User: The target is a GNAT family N-acetyltransferase from an Actinomycetota bacterium.

Target sequence: MAPSTVVRADRADLARLTTTLARAFADDPVFHYLAPGGFDHRRATLAFRMLGINMIEHGEVWRTVGHEAAAYWAPPGKWSVPWTSVAKTVPLSVRAYRWKIPRALAFLSRIEKVHPRDPHYYLEILGTDPSEQGRGLGASLVAPILDRADDEGVGAFLESSKDTNVPYYRRFGFEVVSEIKVPIGPTIWPMWREPR

Starting minibinder: MEDLADEYEDILEDLFGDPETVRRFIRILAFAFRGAGITSAEEMLPFYEEMLAEYREYARTHSREERREYRREIRNHLAVYLAALELL

The predicted pose of the binder on its target:
């Protein structure tokens, strides 16, 4: 099966991509943990727009040509977002998380503490519209960046929100390195991939 | 008053892991409040109403132990909100 064509996304793509990602993460336990009132499609699109604005400015957002799948990648040194960039997303953050903003910040802190100090590419978000799954679209958004990481001699890192996704990432060379447990919430699996 | 982060340090360190992370969170939240035009506890009432509605629904479907953990989470959120409001 030929890999899908992928292109770099920009701000004009966010409206469509956030719809795709909201559908892809509708049953994601971390998203449900952070979202007020459980899943809400509109609030999900706000959350992914907030993350997408930051990633377009400081990292790389990639998509399939038809907007069926997207990945938010932070290159080495770009996974930590400056406070001034957080300021640009404040209205979206208030609308997306509302009374759960402190929970979201506490979650971010726990995620930051497990980030490797070694240079690495960080896969923040990977999602495929559920109606388009099984077509290798996720792999087309992952494999080329991992090839770049290998060419640069750096690792790659992600946190899986589902234990059922761990085998998928193992195919790319990721291995679980710890567990993150949050109060009244799900377990998250940080995974590291050695270069090559 | 010393800042609320100092007064609730053990609770906040349990959530965030260290005092500098706690202070950063409180500054971010105060900045978010300013950006949203929230400068007083009264302007937070809609958030509190949503929080309570979610807790009532949660409490209907969860055990006593789970309800207690949720209430602890609510208390921690309120401590962070109060600390952030004091920076405004």
């Amino acid at each position: 099966m030929a890999p899908s064509t992928v292109v770099r996304a920009d701000r004009a793509d966010l409206a469509r991509l956030t719809t795709t990602l909201a559908r892809a993460f509708a049953d994601d336990p971390v998203f449900h943990y952070l979202a007020p009132g459980g899943f809400d499609h509109r609030r999900a699109t706000l959350a992914f727009r907030m993350l997408g604005i930051n990633m377009i400015e400081h990292g790389e957002v990639w998509r399939t040509v038809g907007h069926e799948a997207a990945a938010y990648w932070a290159p080495p040194g770009k996974w930590s977002v400056p406070w001034t960039s957080v300021a640009k997303t404040v209205p979206l953050s208030v609308r997306a998380y509302r009374w759960k903003i402190p929970r979201a910040l506490a979650f971010l802190s726990r995620i930051e503490k497990v980030h490797p100090r070694d240079p690495h590419y960080y896969l923040e978000i990977l999602g495929t519209d559920p109606s388009e799954q099984g077509r290798g679209l996720g792999a087309s958004l992952v494999a080329p960046i991992l090839d770049r990481a290998d060419d640069e001699g750096v690792g790659a890192f992600l946190e899986s929100s589902k234990d059922t996704n761990v085998p998928y990432y193992r195919r790319f060379g990721f291995e679980v390195v710890s567990e993150i447990k949050v109060p009244i919430g799900p377990t998250i699996w940080p995974m590291w991939r050695e270069p090559r | 008053m010393e800042d609320l982060a100092d007064e609730y340090e053990d609770i906040l360190e349990d959530l965030f892991g260290d005092p500098e992370t706690v202070r950063r969170f409180i500054r971010i939240l105060a900045f978010a409040f300013r950006g949203a035009g929230i400068t007083s506890a009264e302007e937070m009432l809609p958030f509190y109403e949503e929080m309570l509605a979610e807790y009532r629904e949660y409490a209907r479907t969860h055990s006593r132990e789970e309800r207690r953990e949720y209430r602890r989470e609510i208390r921690n959120h309120l401590a962070v909100y109060l600390a952030a409001l004091e920076l405004l």

All structures and binding outcomes here are computed rather than measured.

The first design changes the binder's Y to E at position 70, where the tyrosine rests against target I184. What happens?

Model: Predicted binding is weaker, so the starting sequence stays. The binder cannot be placed reliably, leaving its new contacts unknown. A charged carboxylate is probably a poor partner for the hydrophobic isoleucine.

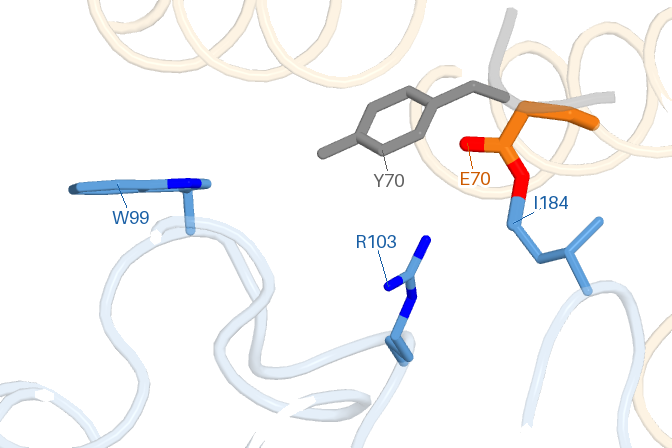
Y to E at position 70, with the old side chain gray, the new one orange, and target W99, R103 and I184 blue. Here and below, any dashes link polar atoms that lie close in one sampled model; the description keeps to bonds found in a majority of the models.

User: What about L to F at position 15, F to L at position 31 and A to N at position 36? Binder L15 grazes target A106 and R110, F31 lies against target A87 and V90, and A36 meets target V94.

Model: This is expected to be a much stronger binder, and all three mutations carry forward. F15 settles against target P102 and A106, L31 only brushes target V90, and N36 still meets target V94. Binder E73 trades its salt bridge with target R103 for contact with target P183. The larger ring at position 15 may fill space that leucine leaves open, though no single mutation can take the credit.

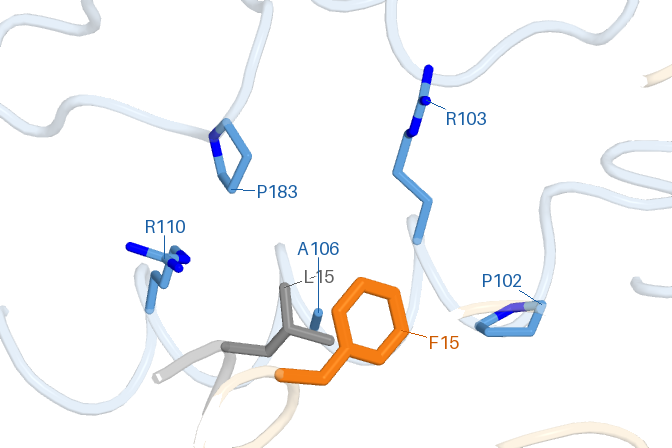
L to F at position 15, near target P102, A106 and R110.

User: Next come E to V at position 50 and E to Q at position 69. Binder E50 lies against target R98 in a salt bridge, and E69 contacts target I184.

Model: Predicted binding is much weaker, and neither is kept. No trustworthy bound structure emerges. Valine cannot form the salt bridge, a plausible cause, but position 69 may also contribute.

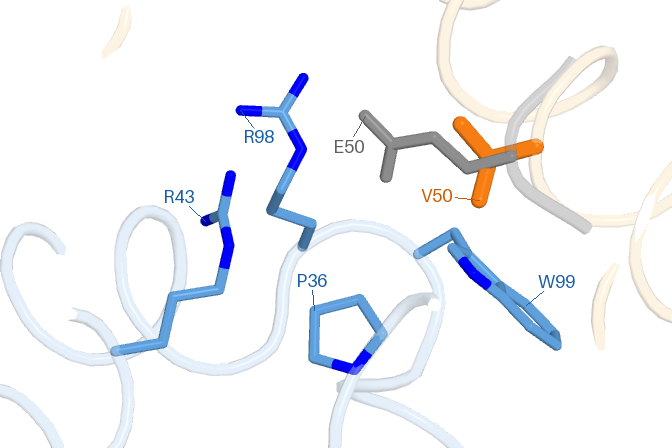
E to V at position 50, near target R98 and W99.

User: And N to S at position 36 with F to L at position 47? Binder N36 touches target V94, while F47 sits against target R98 and W99.

Model: The pair is expected to give a much weaker binder and is dropped. Its placement is too uncertain to read contacts from. Both side chains shrink, which might leave this patch poorly covered.

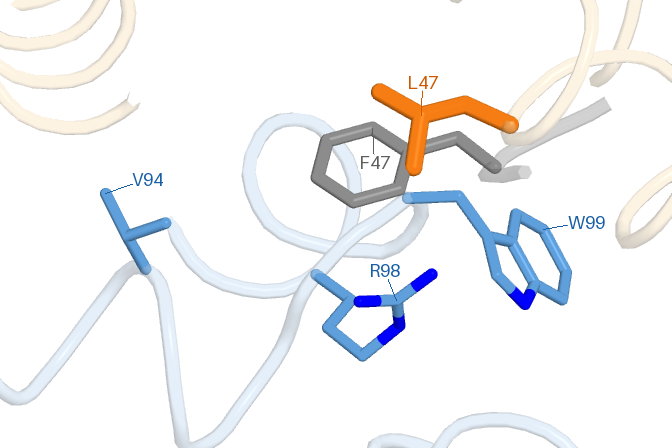
F to L at position 47, near target V94, R98 and W99.

User: What does E to Q at position 50 do alone? This is the binder glutamate paired with target R98.

Model: It makes predicted binding much weaker, so E50 stays. Q50 lies against target W99 instead, and binder F47 also loses target R98. Binder E73 switches from target P183 back to R103. Glutamine is similar in size but neutral, suggesting that the negative charge is what matters here.

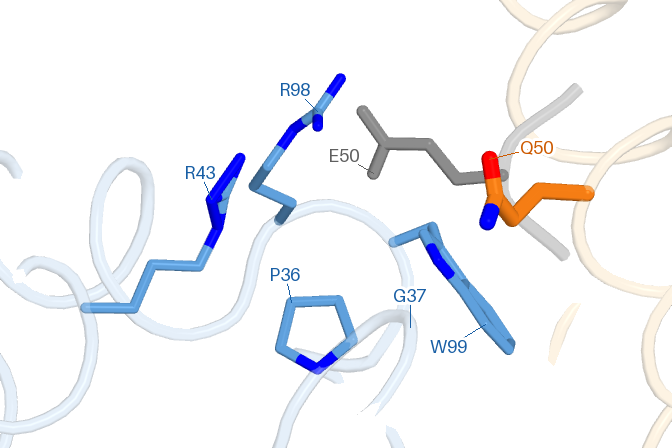
E to Q at position 50, near target R43, R98 and W99.

User: How about F to L at position 47 by itself, replacing the ring against target R98 and W99?

Model: Predicted binding is weaker, and F47 remains. Leucine reaches the same residues, and binder E50 adds contact with target W99, so the contacts do not explain the decline.

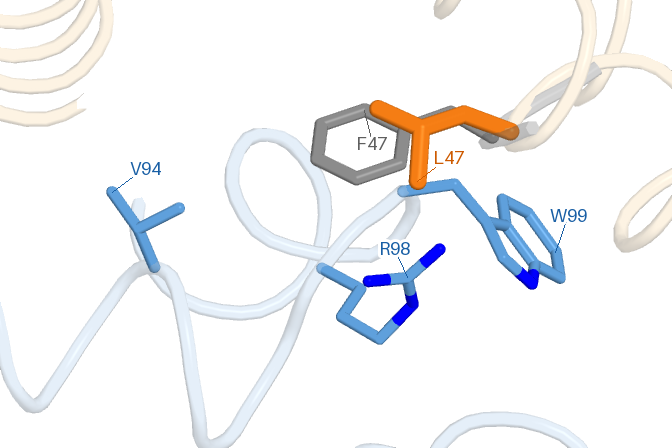
F to L at position 47, beside target V94, R98 and W99.

User: Another design has L to E at position 31 and Y to R at position 81. Binder L31 skims target V90. Y81 rests on target W99 and P102 and hydrogen bonds to the W99 backbone.

Model: It is expected to be a much weaker binder than the best design so far and is set aside. There is no dependable model of the complex. Both mutations bring charge to largely nonpolar surfaces, and either could be responsible.

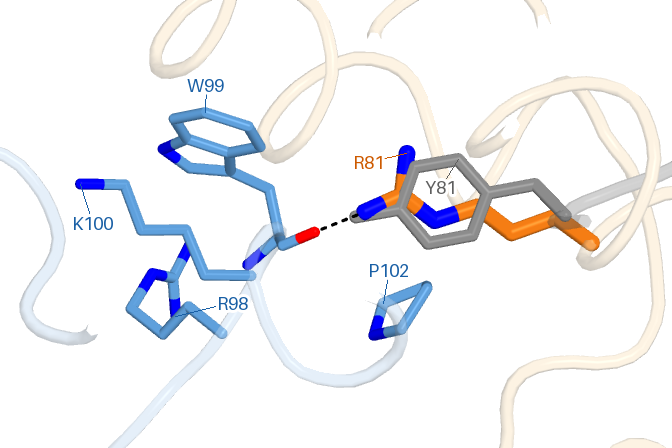
Y to R at position 81, near target W99, K100 and P102.

User: What follows from F to N at position 25? This phenylalanine, in the binder's second helix, contacts target L105, L108 and S109.

Model: Predicted binding is much stronger, making this the best design so far. N25 keeps contact with target L105 and hydrogen bonds to S109, while binder F16 loses its backbone hydrogen bond to that serine. Binder I28 shifts from target W83 to L105, and F47 gains target V94. A compact amide probably suits the serine hydroxyl better than a bulky ring does.

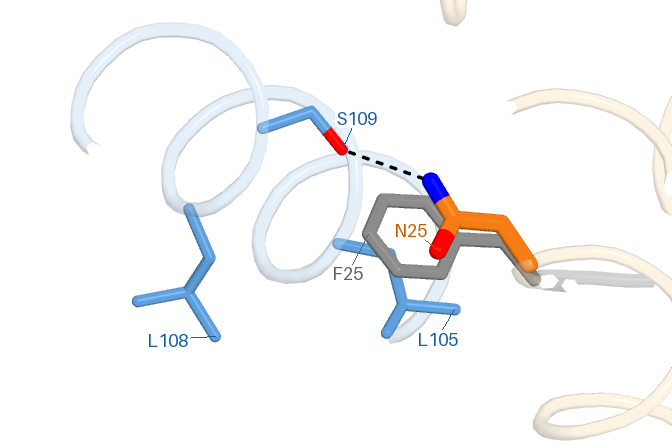
F to N at position 25, near target L105, L108 and S109.

User: Now take L to V at position 29 and G to E at position 35. Binder L29 leans on target I101, and G35 has no consistent partner.

Model: The result is expected to be a stronger binder, and both mutations are kept. V29 lightly touches target I101 and L105, while E35 reaches target V90. Binder I28 regains target W83, and binder E73 and H77 make polar contacts with target R103, though some contacts with target W99, P183 and I184 disappear. Replacing glycine may steady the helix and add contact surface, but the two effects cannot be separated.

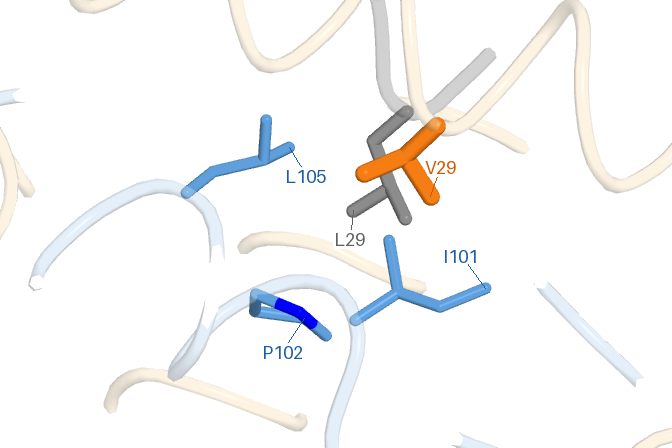
L to V at position 29, near target I101, P102 and L105.

User: What about N to M at position 25 with Y to E at position 81? Binder N25 touches target L105 and hydrogen bonds to S109. Y81 covers target W99 and P102 and bonds to the W99 backbone.

Model: Predicted binding is much weaker, so both are discarded. M25 retains target L105 without the hydrogen bond, and E81 hardly reaches target W99 or P102. Binder F15 and F16 lose packing too. The missing hydrogen bonds and aromatic ring may all contribute.

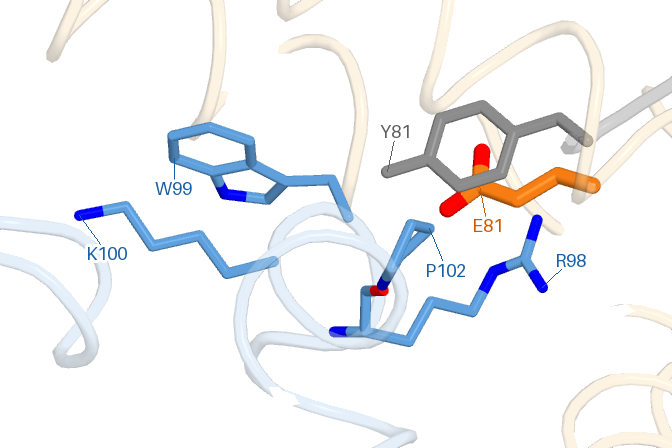
Y to E at position 81, near target W99, K100 and P102.

User: Consider N to T at position 25, E to D at position 54 and V to F at position 80. Binder N25 engages target L105 and S109, E54 touches target W99 and forms a salt bridge with K100, and V80 meets target P102.

Model: This design is expected to be a much weaker binder and is not kept. T25 holds target L105 but lacks the S109 bond. D54 loses target K100 while touching target P36 and hydrogen bonding to W99 and the G37 backbone. F80 stays on target P102. The lost polar pairings may outweigh the new ones, or the added ring may crowd the interface.

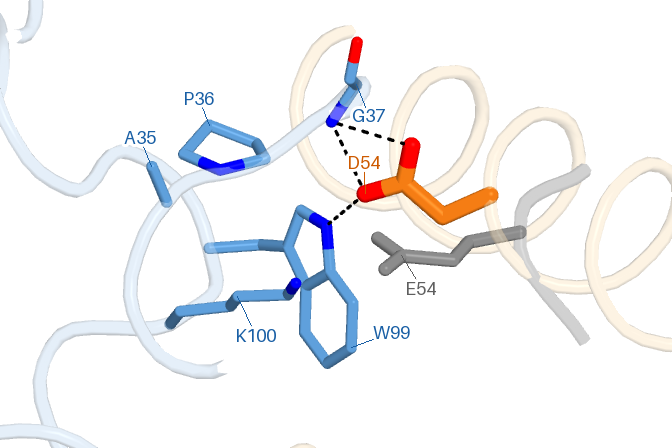
E to D at position 54, near target P36, G37, W99 and K100.

User: How does Y to F at position 70 fare, where tyrosine contacts target I184?

Model: Predicted binding is about the same, so Y70 stays. F70 keeps that contact, binder E69 bonds to the target I184 backbone, and binder E73 gains target P183. Given the earlier glutamate result, the ring seems to matter more than the hydroxyl.

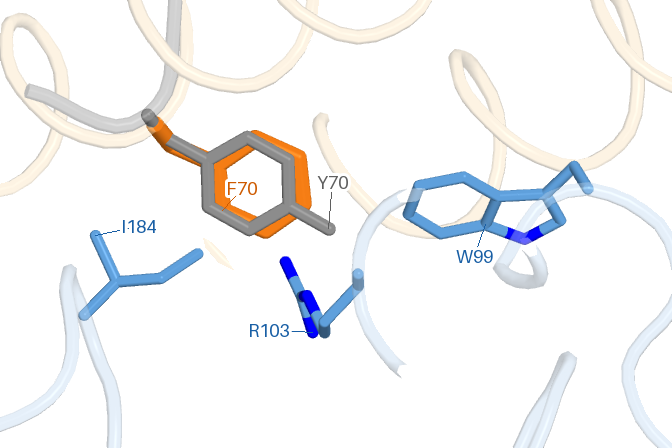
Y to F at position 70, near target W99, R103 and I184.

User: And T to N at position 21 with V to A at position 80? Binder T21 grazes target S109, and V80 rests on target P102.

Model: There is little change in predicted binding, and neither carries forward. N21 only brushes target S109, E112 and K113, while A80 still reaches target P102. A small side chain appears sufficient at position 80.

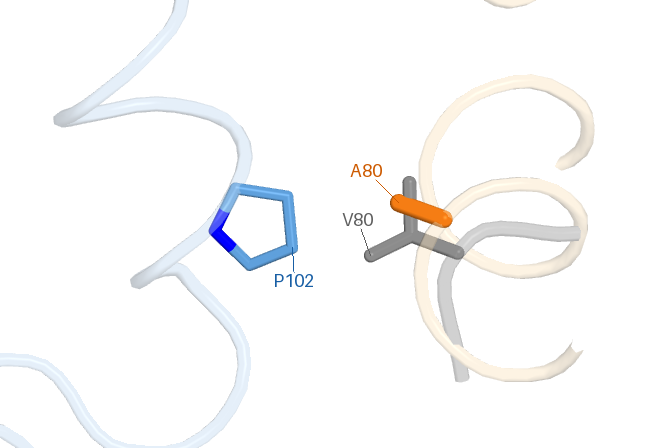
V to A at position 80, beside target P102.

User: What if Y to F at position 70 and V to A at position 80 are combined? The original residues touch target I184 and P102, respectively.

Model: Predicted binding stays level with the best design so far, which stands. Both contacts persist, while binder E73 gains target P183 and binder E35 loses target V90. The trimmed side chains probably preserve enough nonpolar contact.

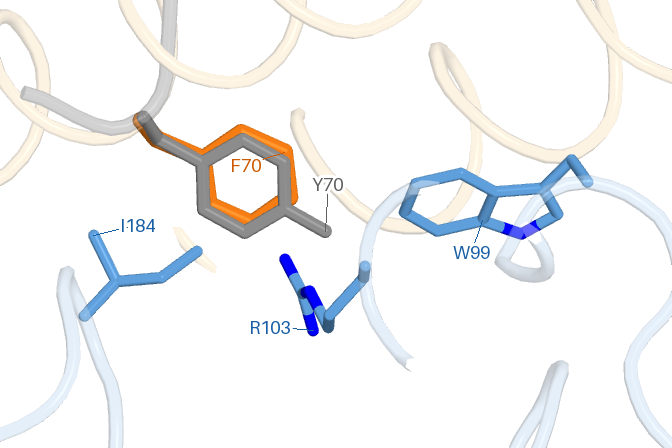
Y to F at position 70, beside target W99, R103 and I184.

User: Next is E to L at position 73. This binder glutamate forms a salt bridge with target R103 and touches target I184.

Model: Expected binding is essentially unchanged, and E73 remains. L73 lies against target P183 and I184, and binder F15 picks up target R103. Hydrophobic packing may compensate for the lost salt bridge.

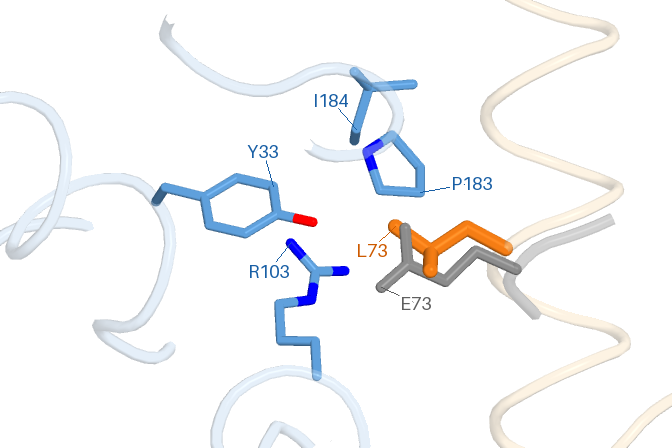
E to L at position 73, near target R103, P183 and I184.

User: What about R to K at position 24 and L to E at position 31? Binder R24 skims target W83, S109 and E112, while L31 now sits against target A87 and V90.

Model: This is expected to be a weaker binder, so neither is adopted. K24 rests on target W83, E31 keeps only target V90, and binder F16 loses target P102. Glutamate may suit this nonpolar patch poorly, although it never appears as a lone mutation.

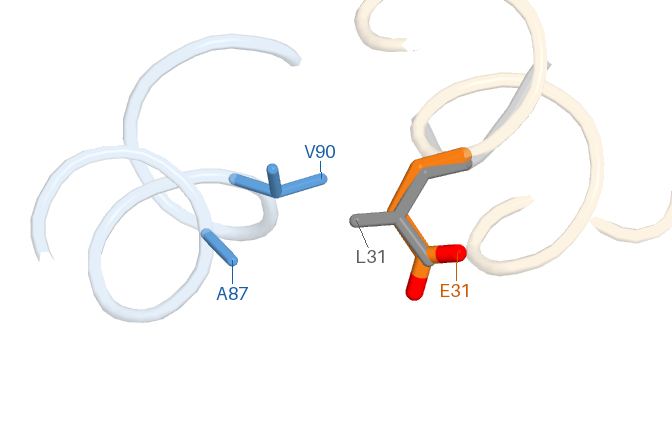
L to E at position 31, near target A87 and V90.

User: Suppose E to K at position 2 accompanies F to L at position 47. Binder E2 has no lasting target contact, and F47 now touches target V94, R98 and W99.

Model: Predicted binding is about the same, and the best design so far is unchanged. K2 finds no steady partner, and L47 keeps target R98 and W99 but loses V94. New hydrogen bonds, from binder N36 to the target P91 backbone and binder E54 to target W99, may compensate. Leucine's earlier cost seems to depend on the surrounding sequence.

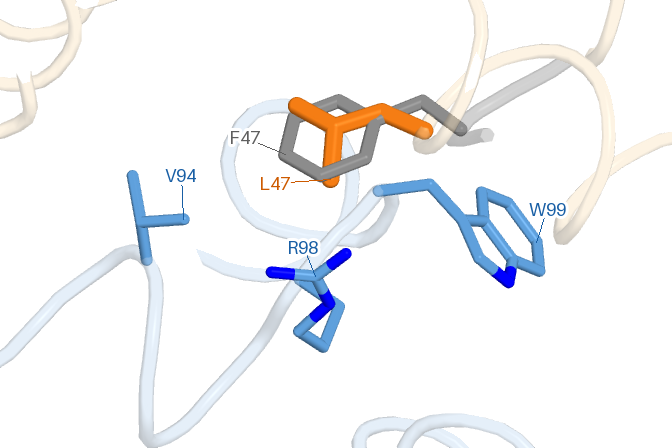
F to L at position 47, with target V94, R98 and W99.

User: How do A to L at position 32 and E to M at position 35 fare? Binder A32 lightly touches target V90, S93, V94 and I101, and E35 contacts target V90.

Model: Predicted binding is weaker, and both are dropped. L32 presses against target V90 and I101, and M35 also meets V90. However, binder L31 loses target V90 and binder F16 loses target P102. The added bulk may displace useful contacts.

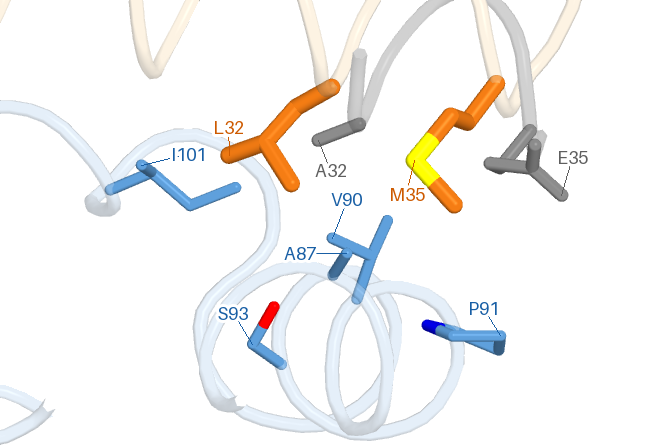
A to L at position 32 and E to M at position 35, near target V90, S93 and I101.

User: Which design is best overall, and what does this target want from a binder?

Model: The best carries L to F at position 15, F to N at position 25, L to V at position 29, F to L at position 31, G to E at position 35 and A to N at position 36. It is expected to be a much stronger binder than the start.

Final sequence: MEDLADEYEDILEDFFGDPETVRRNIRIVALAFRENGITSAEEMLPFYEEMLAEYREYARTHSREERREYRREIRNHLAVYLAALELL

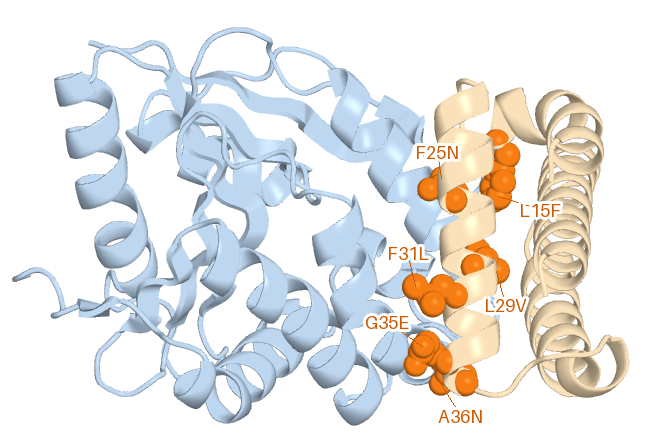
The whole final complex, with the target pale blue, the binder pale orange and side chains that differ from the start as orange spheres.

The predictions favor aromatic and nonpolar coverage of target W99, P102, L105 and A106, supplied by binder F15, F16, I28, F47, M51 and Y81, alongside H77. The clearest polar preferences are a negative charge at binder position 50 for target R98 and asparagine at position 25 for target S109. The pairing of binder E54 with target K100 and the bond from binder Y81 to the target W99 backbone also look worth keeping, though that evidence comes from combined mutations.

Binder position 70 accepts either tyrosine or phenylalanine against target I184, position 73 tolerates leucine, and position 80 can be small. The predictions disfavor neutralizing position 50 or putting glutamate at 70 and, less certainly, charge at 31 or 81 and extra bulk at 32 or 80.